Side-chain preferences of a minibinder against an ArsR-type protein

The target is an ArsR-type helix-turn-helix domain-containing protein from Pseudomonadota. The site is a largely helical surface, with a hydrophobic patch formed by the early and middle parts of the chain and a long C-terminal helical stretch that mixes nonpolar and charged side chains. The starting design, a 64-residue minibinder, lays two helices against it.

Target sequence: MVEYNMQQLDQVFHALADTTRRQLLQSIASGPCNVTQLAAPYSMSLNAISKHLKVLEQAGLILREKKGRTHYLTFNHQGVIEAVETLNQLKRHWEERLDSLEAYFKAEKRGD

Starting binder sequence: SNVASMSPRERLLFELATLVRGFKLVAEAVALMRSPRASRRAIRRQLRRQMRYRRRMERIFAAQ

The predicted pose of the binder on its target:
Amino acid sequence: MVEYNMQQLDQVFHALADTTRRQLLQSIASGPCNVTQLAAPYSMSLNAISKHLKVLEQAGLILREKKGRTHYLTFNHQGVIEAVETLNQLKRHWEERLDSLEAYFKAEKRGD
Amino acid sequence: SNVASMSPRERLLFELATLVRGFKLVAEAVALMRSPRASRRAIRRQLRRQMRYRRRMERIFAAQ
């Protein structure tokens, strides 16, 4: 049974809706980063960046690790794989719905 | 997008983002189908957007 539920999927959708969060995630995928490093390319406060990172963490896309006194954000390989696998399982239903829409329009007598 | 030059992590994120966008497009189409105000023209337009997006993604991944 897949433990990844629809609430976790909602968090992933929310996390990836924002361009800044997608950019932060790409940076973290390149290697572990602290908040100061991640914030450097942006003109927003460290607090604002931290809020974005919390959304990514809650979605299970990144992890927080402590090395000494420094906290690092790292790529959550297992969490991303689980999200990809779950969405791929649901993709067949997406394709079936699109096929049903195409069939519906093709079956209509012409008019509109 | 050059998927062949991506690291494994970058490729996973690209795949995840692609899947998420595809599902958002499906959700939009379903919402239009349930709306009493939606016209058939609006629904067909949304379906074409989804088919274009699917075909574009298939080309990008197949070219890799």

Every structure and binding outcome described here comes from computation rather than experiment. Each variant is built on, and compared with, the best design so far, called the reference. Mutations are always in the binder.

Arg9→Phe may render the binder far less potent than the starting design, according to the prediction. In the first helix, Arg9 rests against target Ala29 and Phe75, whereas the variant has no reliable bound arrangement. A rigid ring may fit poorly where a flexible polar chain lay. Arg9 is retained.

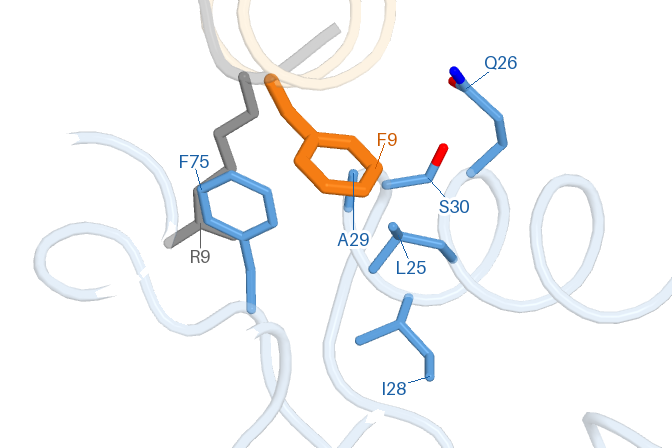
Arg9→Phe, overlaid on the earlier pose near target Ala29 and Phe75, with the old side chain gray, the new one orange and target residues blue. Here and below, any dashes link polar atoms that lie close in one sampled model; only those that persist from model to model count as bonds in the text.

Predicted binding strength for the Gly22→Trp variant is higher than for the reference. Gly22, in the first helix, only grazes target Trp94, but the tryptophan lies against target Lys91, Trp94, Glu95 and Leu98. The indole probably fills vacant space, covering both nonpolar residues and the aliphatic stems of charged ones. This variant becomes the reference.

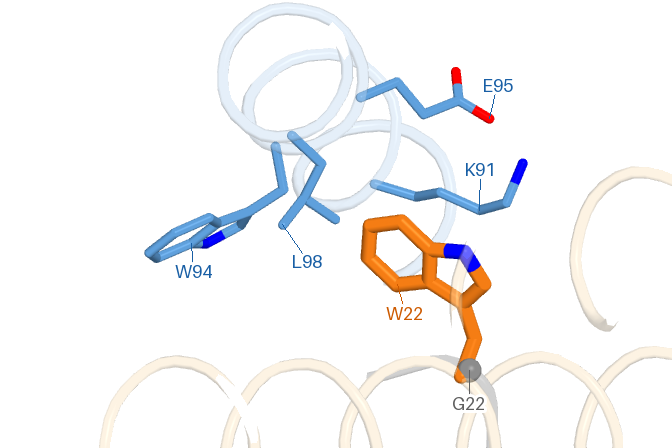
Gly22→Trp beside target Lys91, Trp94, Glu95 and Leu98.

Phe23→His with Arg54→Gly has essentially no effect on predicted binding. Histidine keeps the phenylalanine's contacts with target Phe13, Leu87, Leu90 and Lys91, and adds a hydrogen bond to the Leu87 backbone. In the second helix, glycine gives up salt bridges to target Glu95 and Asp99, while binder Glu58 gains one to target Lys91. The mutations may be individually harmless or may offset each other; neither is kept.

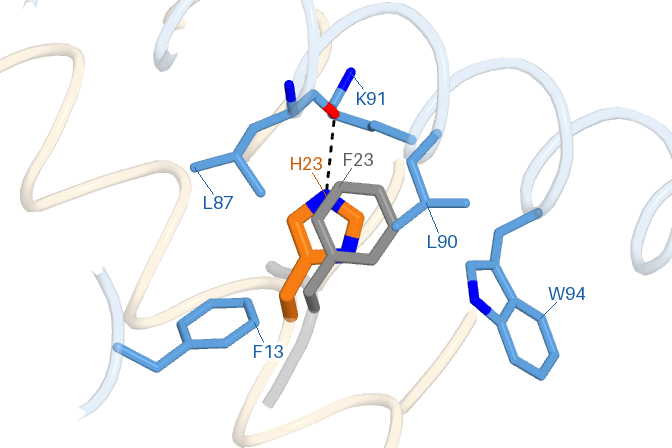
Phe23→His among target Phe13, Leu87, Leu90 and Lys91.

Trp22→Pro with Arg40→Gln produces much looser predicted binding, and no dependable complex is modelled. Proline removes the broad indole contact and is apt to distort the first helix. Glutamine, in the second helix, cannot reproduce the salt bridge from Arg40 to target Glu108. Either could be responsible, and the reference stands.

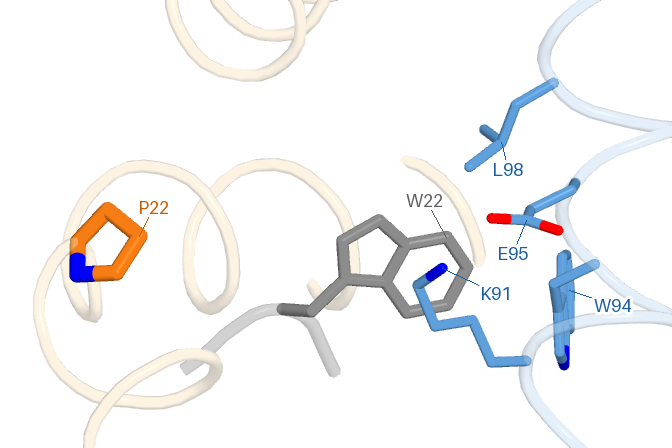
Trp22→Pro, overlaid on the earlier pose by target Lys91, Trp94, Glu95 and Leu98.

Glu15→Gln is predicted to render the binder less potent. The glutamate, in the first helix, touches target Val84 and hydrogen-bonds to Asn88; glutamine loses that bond and only brushes Val84. Since the two are similar in size, the carboxylate's greater strength as a hydrogen-bond acceptor may be what matters. Glu15 stays.

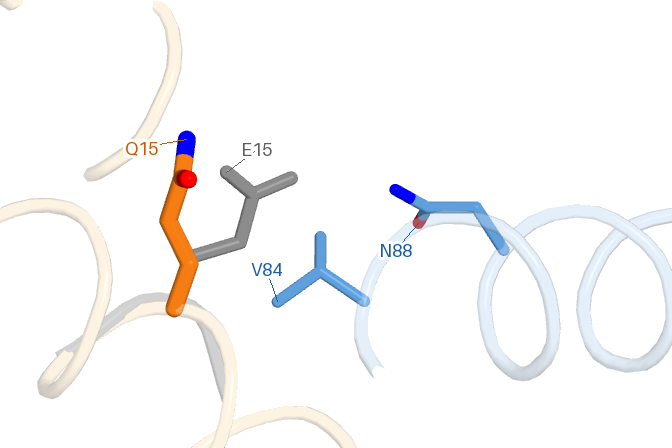
Glu15→Gln near target Val84 and Asn88.

Computed binding strength for the variant combining Leu16→Asp and Val30→Ile is far lower than for the reference, with no credible placement on the target. Binder Leu16 normally nestles against target Leu16, Ala83 and Val84, and Val30 against target Trp94. Burying a carboxylate among nonpolar groups seems a likelier cause than slightly enlarging valine, although the pair cannot be separated. Both are discarded.

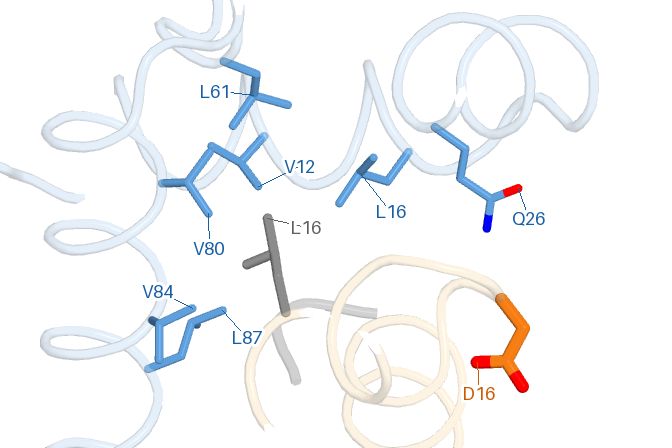
Leu16→Asp, overlaid on the earlier pose among target Val12, Leu16, Val80, Val84 and Leu87.

Arg54→Lys leaves predicted binding about unchanged. Lysine still lies against target Glu95 but forms neither of the arginine's salt bridges, to Glu95 and Asp99. Together with the earlier glycine variant, this suggests that these ion pairs contribute little, perhaps because water competes for the charges. The reference keeps Arg54.

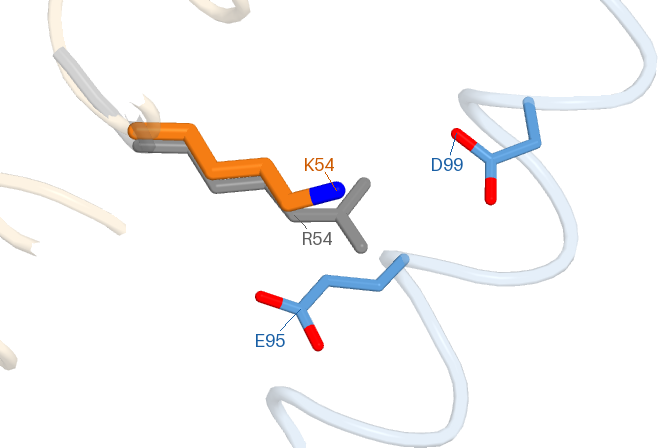
Arg54→Lys near target Glu95 and Asp99.

Leu19→Asn produces looser binding in the model. From the first helix, leucine contacts target Val84, Leu87, Asn88 and Lys91. Asparagine keeps the Leu87 contact and hydrogen-bonds to Asn88 and Lys91, but leaves Val84, and binder Met33 also parts from target Leu101. The new bonds apparently do not repay the loss of leucine's fit, and the mutation is dropped.

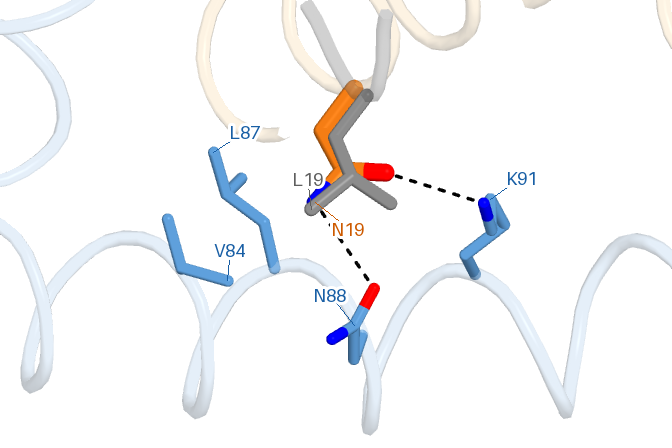
Leu19→Asn beside target Val84, Leu87, Asn88 and Lys91.

Glu10→Trp with Leu16→Arg is expected to render the binder much less potent, and the variant finds no convincing pose. Glu10 makes only glancing contact with target Ser30, whereas Leu16 occupies the hydrophobic patch. A long, charged arginine plausibly suits that patch no better than aspartate does, though the bulky tryptophan may contribute. Neither is carried forward.

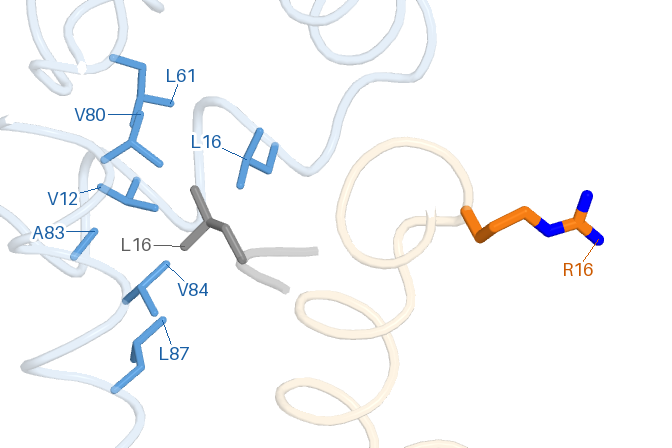
Leu16→Arg, overlaid on the earlier pose among target Val12, Leu16, Val80, Ala83 and Val84.

Predicted binding strength for the Leu19→Met variant is far below that of the reference. Methionine still meets target Val84, Leu87 and Asn88, losing only Lys91, and binder Gln50 gains a hydrogen bond to target Trp94. These contacts do not explain so large a decline. Taken with the asparagine result, it suggests that leucine's branched shape matters as well as its hydrophobicity. Leu19 remains.

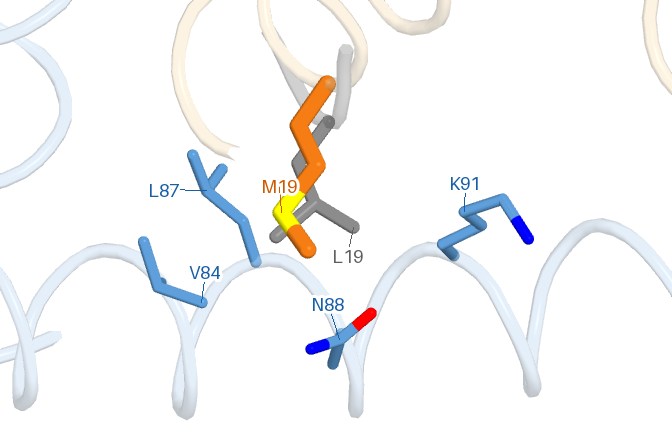
Leu19→Met beside target Val84, Leu87, Asn88 and Lys91.

Leu13→Lys weakens predicted binding. This first-helix leucine lies against target Leu25, Gln26, Phe75 and Val80. Lysine preserves all but the Val80 contact and hydrogen-bonds to Gln26, yet that bond probably cannot offset placing a charge in mostly nonpolar surroundings. The reference is unchanged.

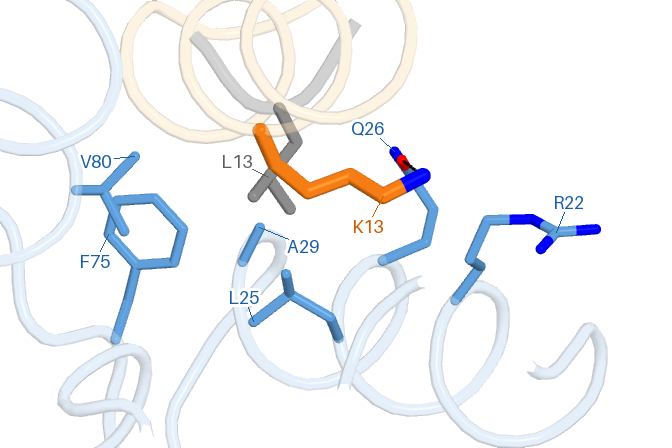
Leu13→Lys near target Leu25, Gln26, Phe75 and Val80.

Val3→Ile with Leu12→Ser produces tighter computed binding. Position 3, in a loop, makes no persistent target contact in either form. In the first helix, Leu12 rests on target Ile81, while serine only skims Phe75, His77, Val80 and Val84. Binder Arg9 moves from target Ala29 to His77, and binder Leu16 gains target Val80. The smaller residue may let the helix settle differently, but neither mutation is tested alone. Both enter the new reference.

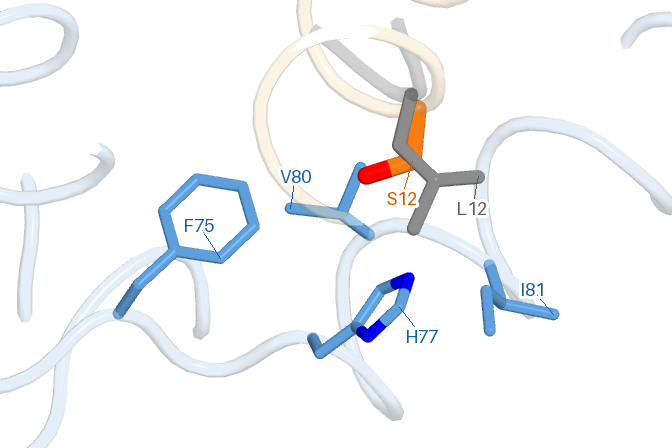
Leu12→Ser near target Phe75, His77, Val80 and Ile81.

Thr18→Ser leaves the binder about equally potent in the prediction. Neither side chain consistently reaches the target from this first-helix position, so removing a methyl group would be expected to matter little. Thr18 is kept.

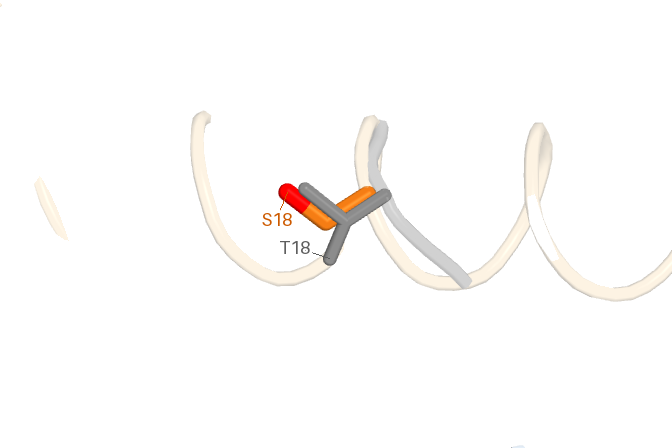
Thr18→Ser, with no target residue near enough to be shown.

Modelled binding strength for the variant carrying Glu15→Leu and Leu16→Val is much lower than for the reference, and its position on the target is unresolved. Leucine cannot replace the hydrogen bond from Glu15 to target Asn88. Valine, shorter and less favorable in a helix, may underfill the space where Leu16 now meets target Val12, Leu16, Val80, Ala83 and Val84. Their separate effects are unknown, and both are set aside.

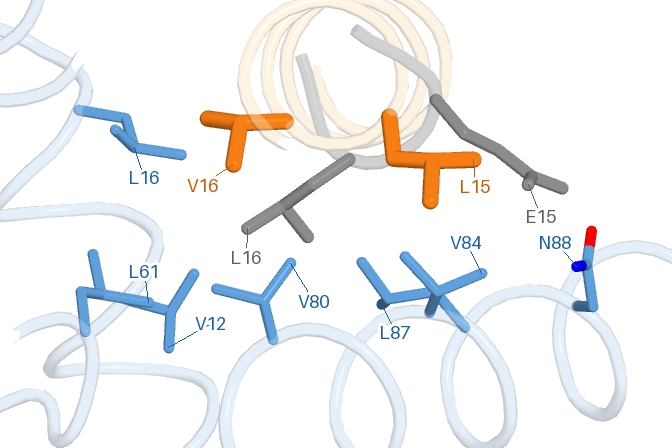
Glu15→Leu and Leu16→Val, overlaid on the earlier pose near target Val12, Leu16, Val80, Val84 and Asn88.

Arg40→Leu greatly weakens predicted binding, leaving no trustworthy model of the complex. Arginine forms a salt bridge with target Glu108, which leucine cannot make. Here the position is changed alone, suggesting that this ion pair, unlike those of Arg54, helps anchor the second helix. Arg40 is retained.

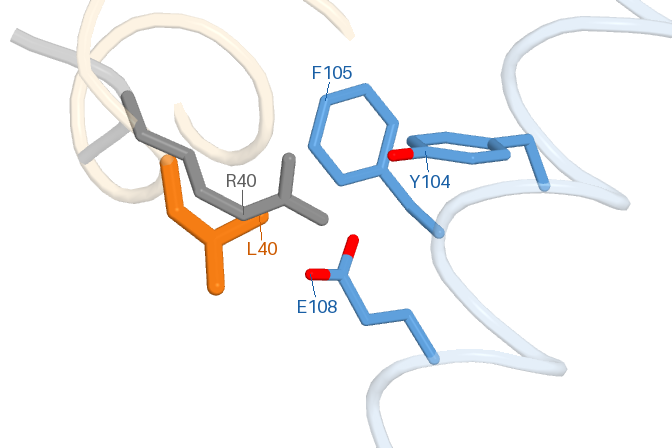
Arg40→Leu, overlaid on the earlier pose near target Tyr104, Phe105 and Glu108.

Ala29→Val produces tighter predicted binding. Alanine, in the first helix, has no lasting target contact, and valine just reaches target Leu101. Binder Leu47 gains target Glu102 and Arg54 regains its salt bridge to target Glu95, while Gln50 loses target Leu98. The direct contact is too light to be a clear explanation, so a small adjustment of the helices may contribute. This variant becomes the reference.

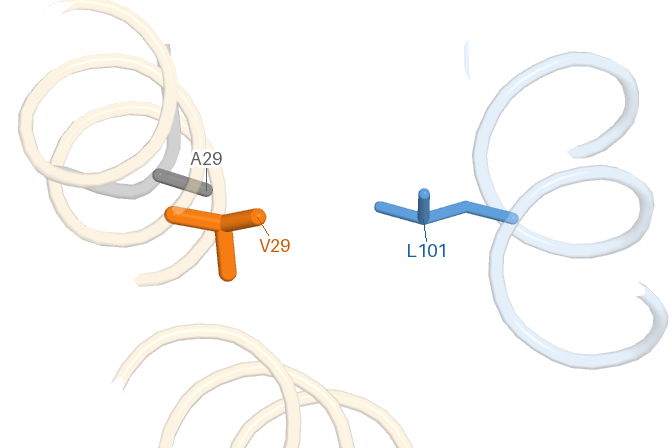
Ala29→Val near target Leu101.

Arg9→Gln with Arg44→Leu leaves expected potency about the same. Glutamine preserves the contacts with target Phe75 and His77. Leucine, in the second helix, keeps target Phe105 and adds Glu102, while binder Arg48 pairs with Glu102 but also approaches the similarly charged target Lys106. Neither arginine's charge appears essential, although compensation is possible. The mutations are not adopted.

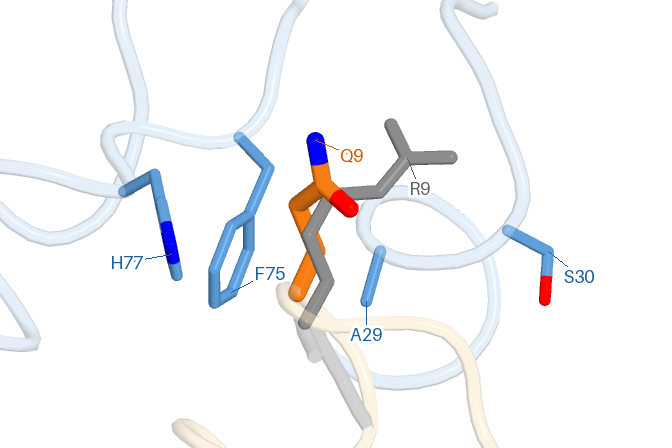
Arg9→Gln near target Ala29, Ser30, Phe75 and His77.

The best design overall therefore carries Val3→Ile, Leu12→Ser, Gly22→Trp and Ala29→Val. It is predicted to bind far better than the starting design, with a confidently modelled interface.

Final binder sequence: SNIASMSPRERSLFELATLVRWFKLVAEVVALMRSPRASRRAIRRQLRRQMRYRRRMERIFAAQ

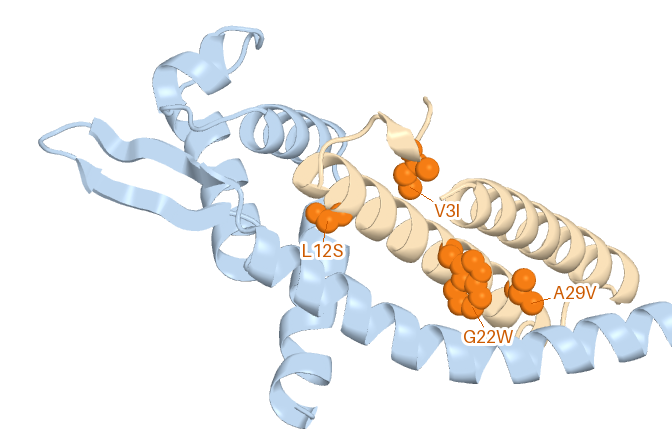
The final complex, with the target pale blue, the binder pale orange and side chains that differ from the start as orange spheres.

The predictions favor a binder whose first helix fits the target's nonpolar surface closely, with leucine at positions 13, 16 and 19 covering target Leu25, Phe75, Val80, Val84 and Leu87. They favor tryptophan at 22 against target Trp94 and Leu98, and valine at 29 near target Leu101. A ring at 23 sits against target Phe13 and Leu90, and serine at 12 is favored in combination with Ile3. Along the second helix, Leu47 and Met51 extend the nonpolar contact, although neither is varied. The preferred polar residues are glutamate at 15, whose hydrogen bond to target Asn88 appears in earlier models though not the final one, and arginine at 40, paired with target Glu108. Positions 18 and 54 seem tolerant, as does 44 in the one pairing tried. The predictions argue against phenylalanine at 9, lysine at 13, asparagine or even methionine at 19, and loss of the charge at 15 or 40. Charged or shorter residues at 16 and proline at 22 also look unfavorable, though they are seen only alongside other mutations.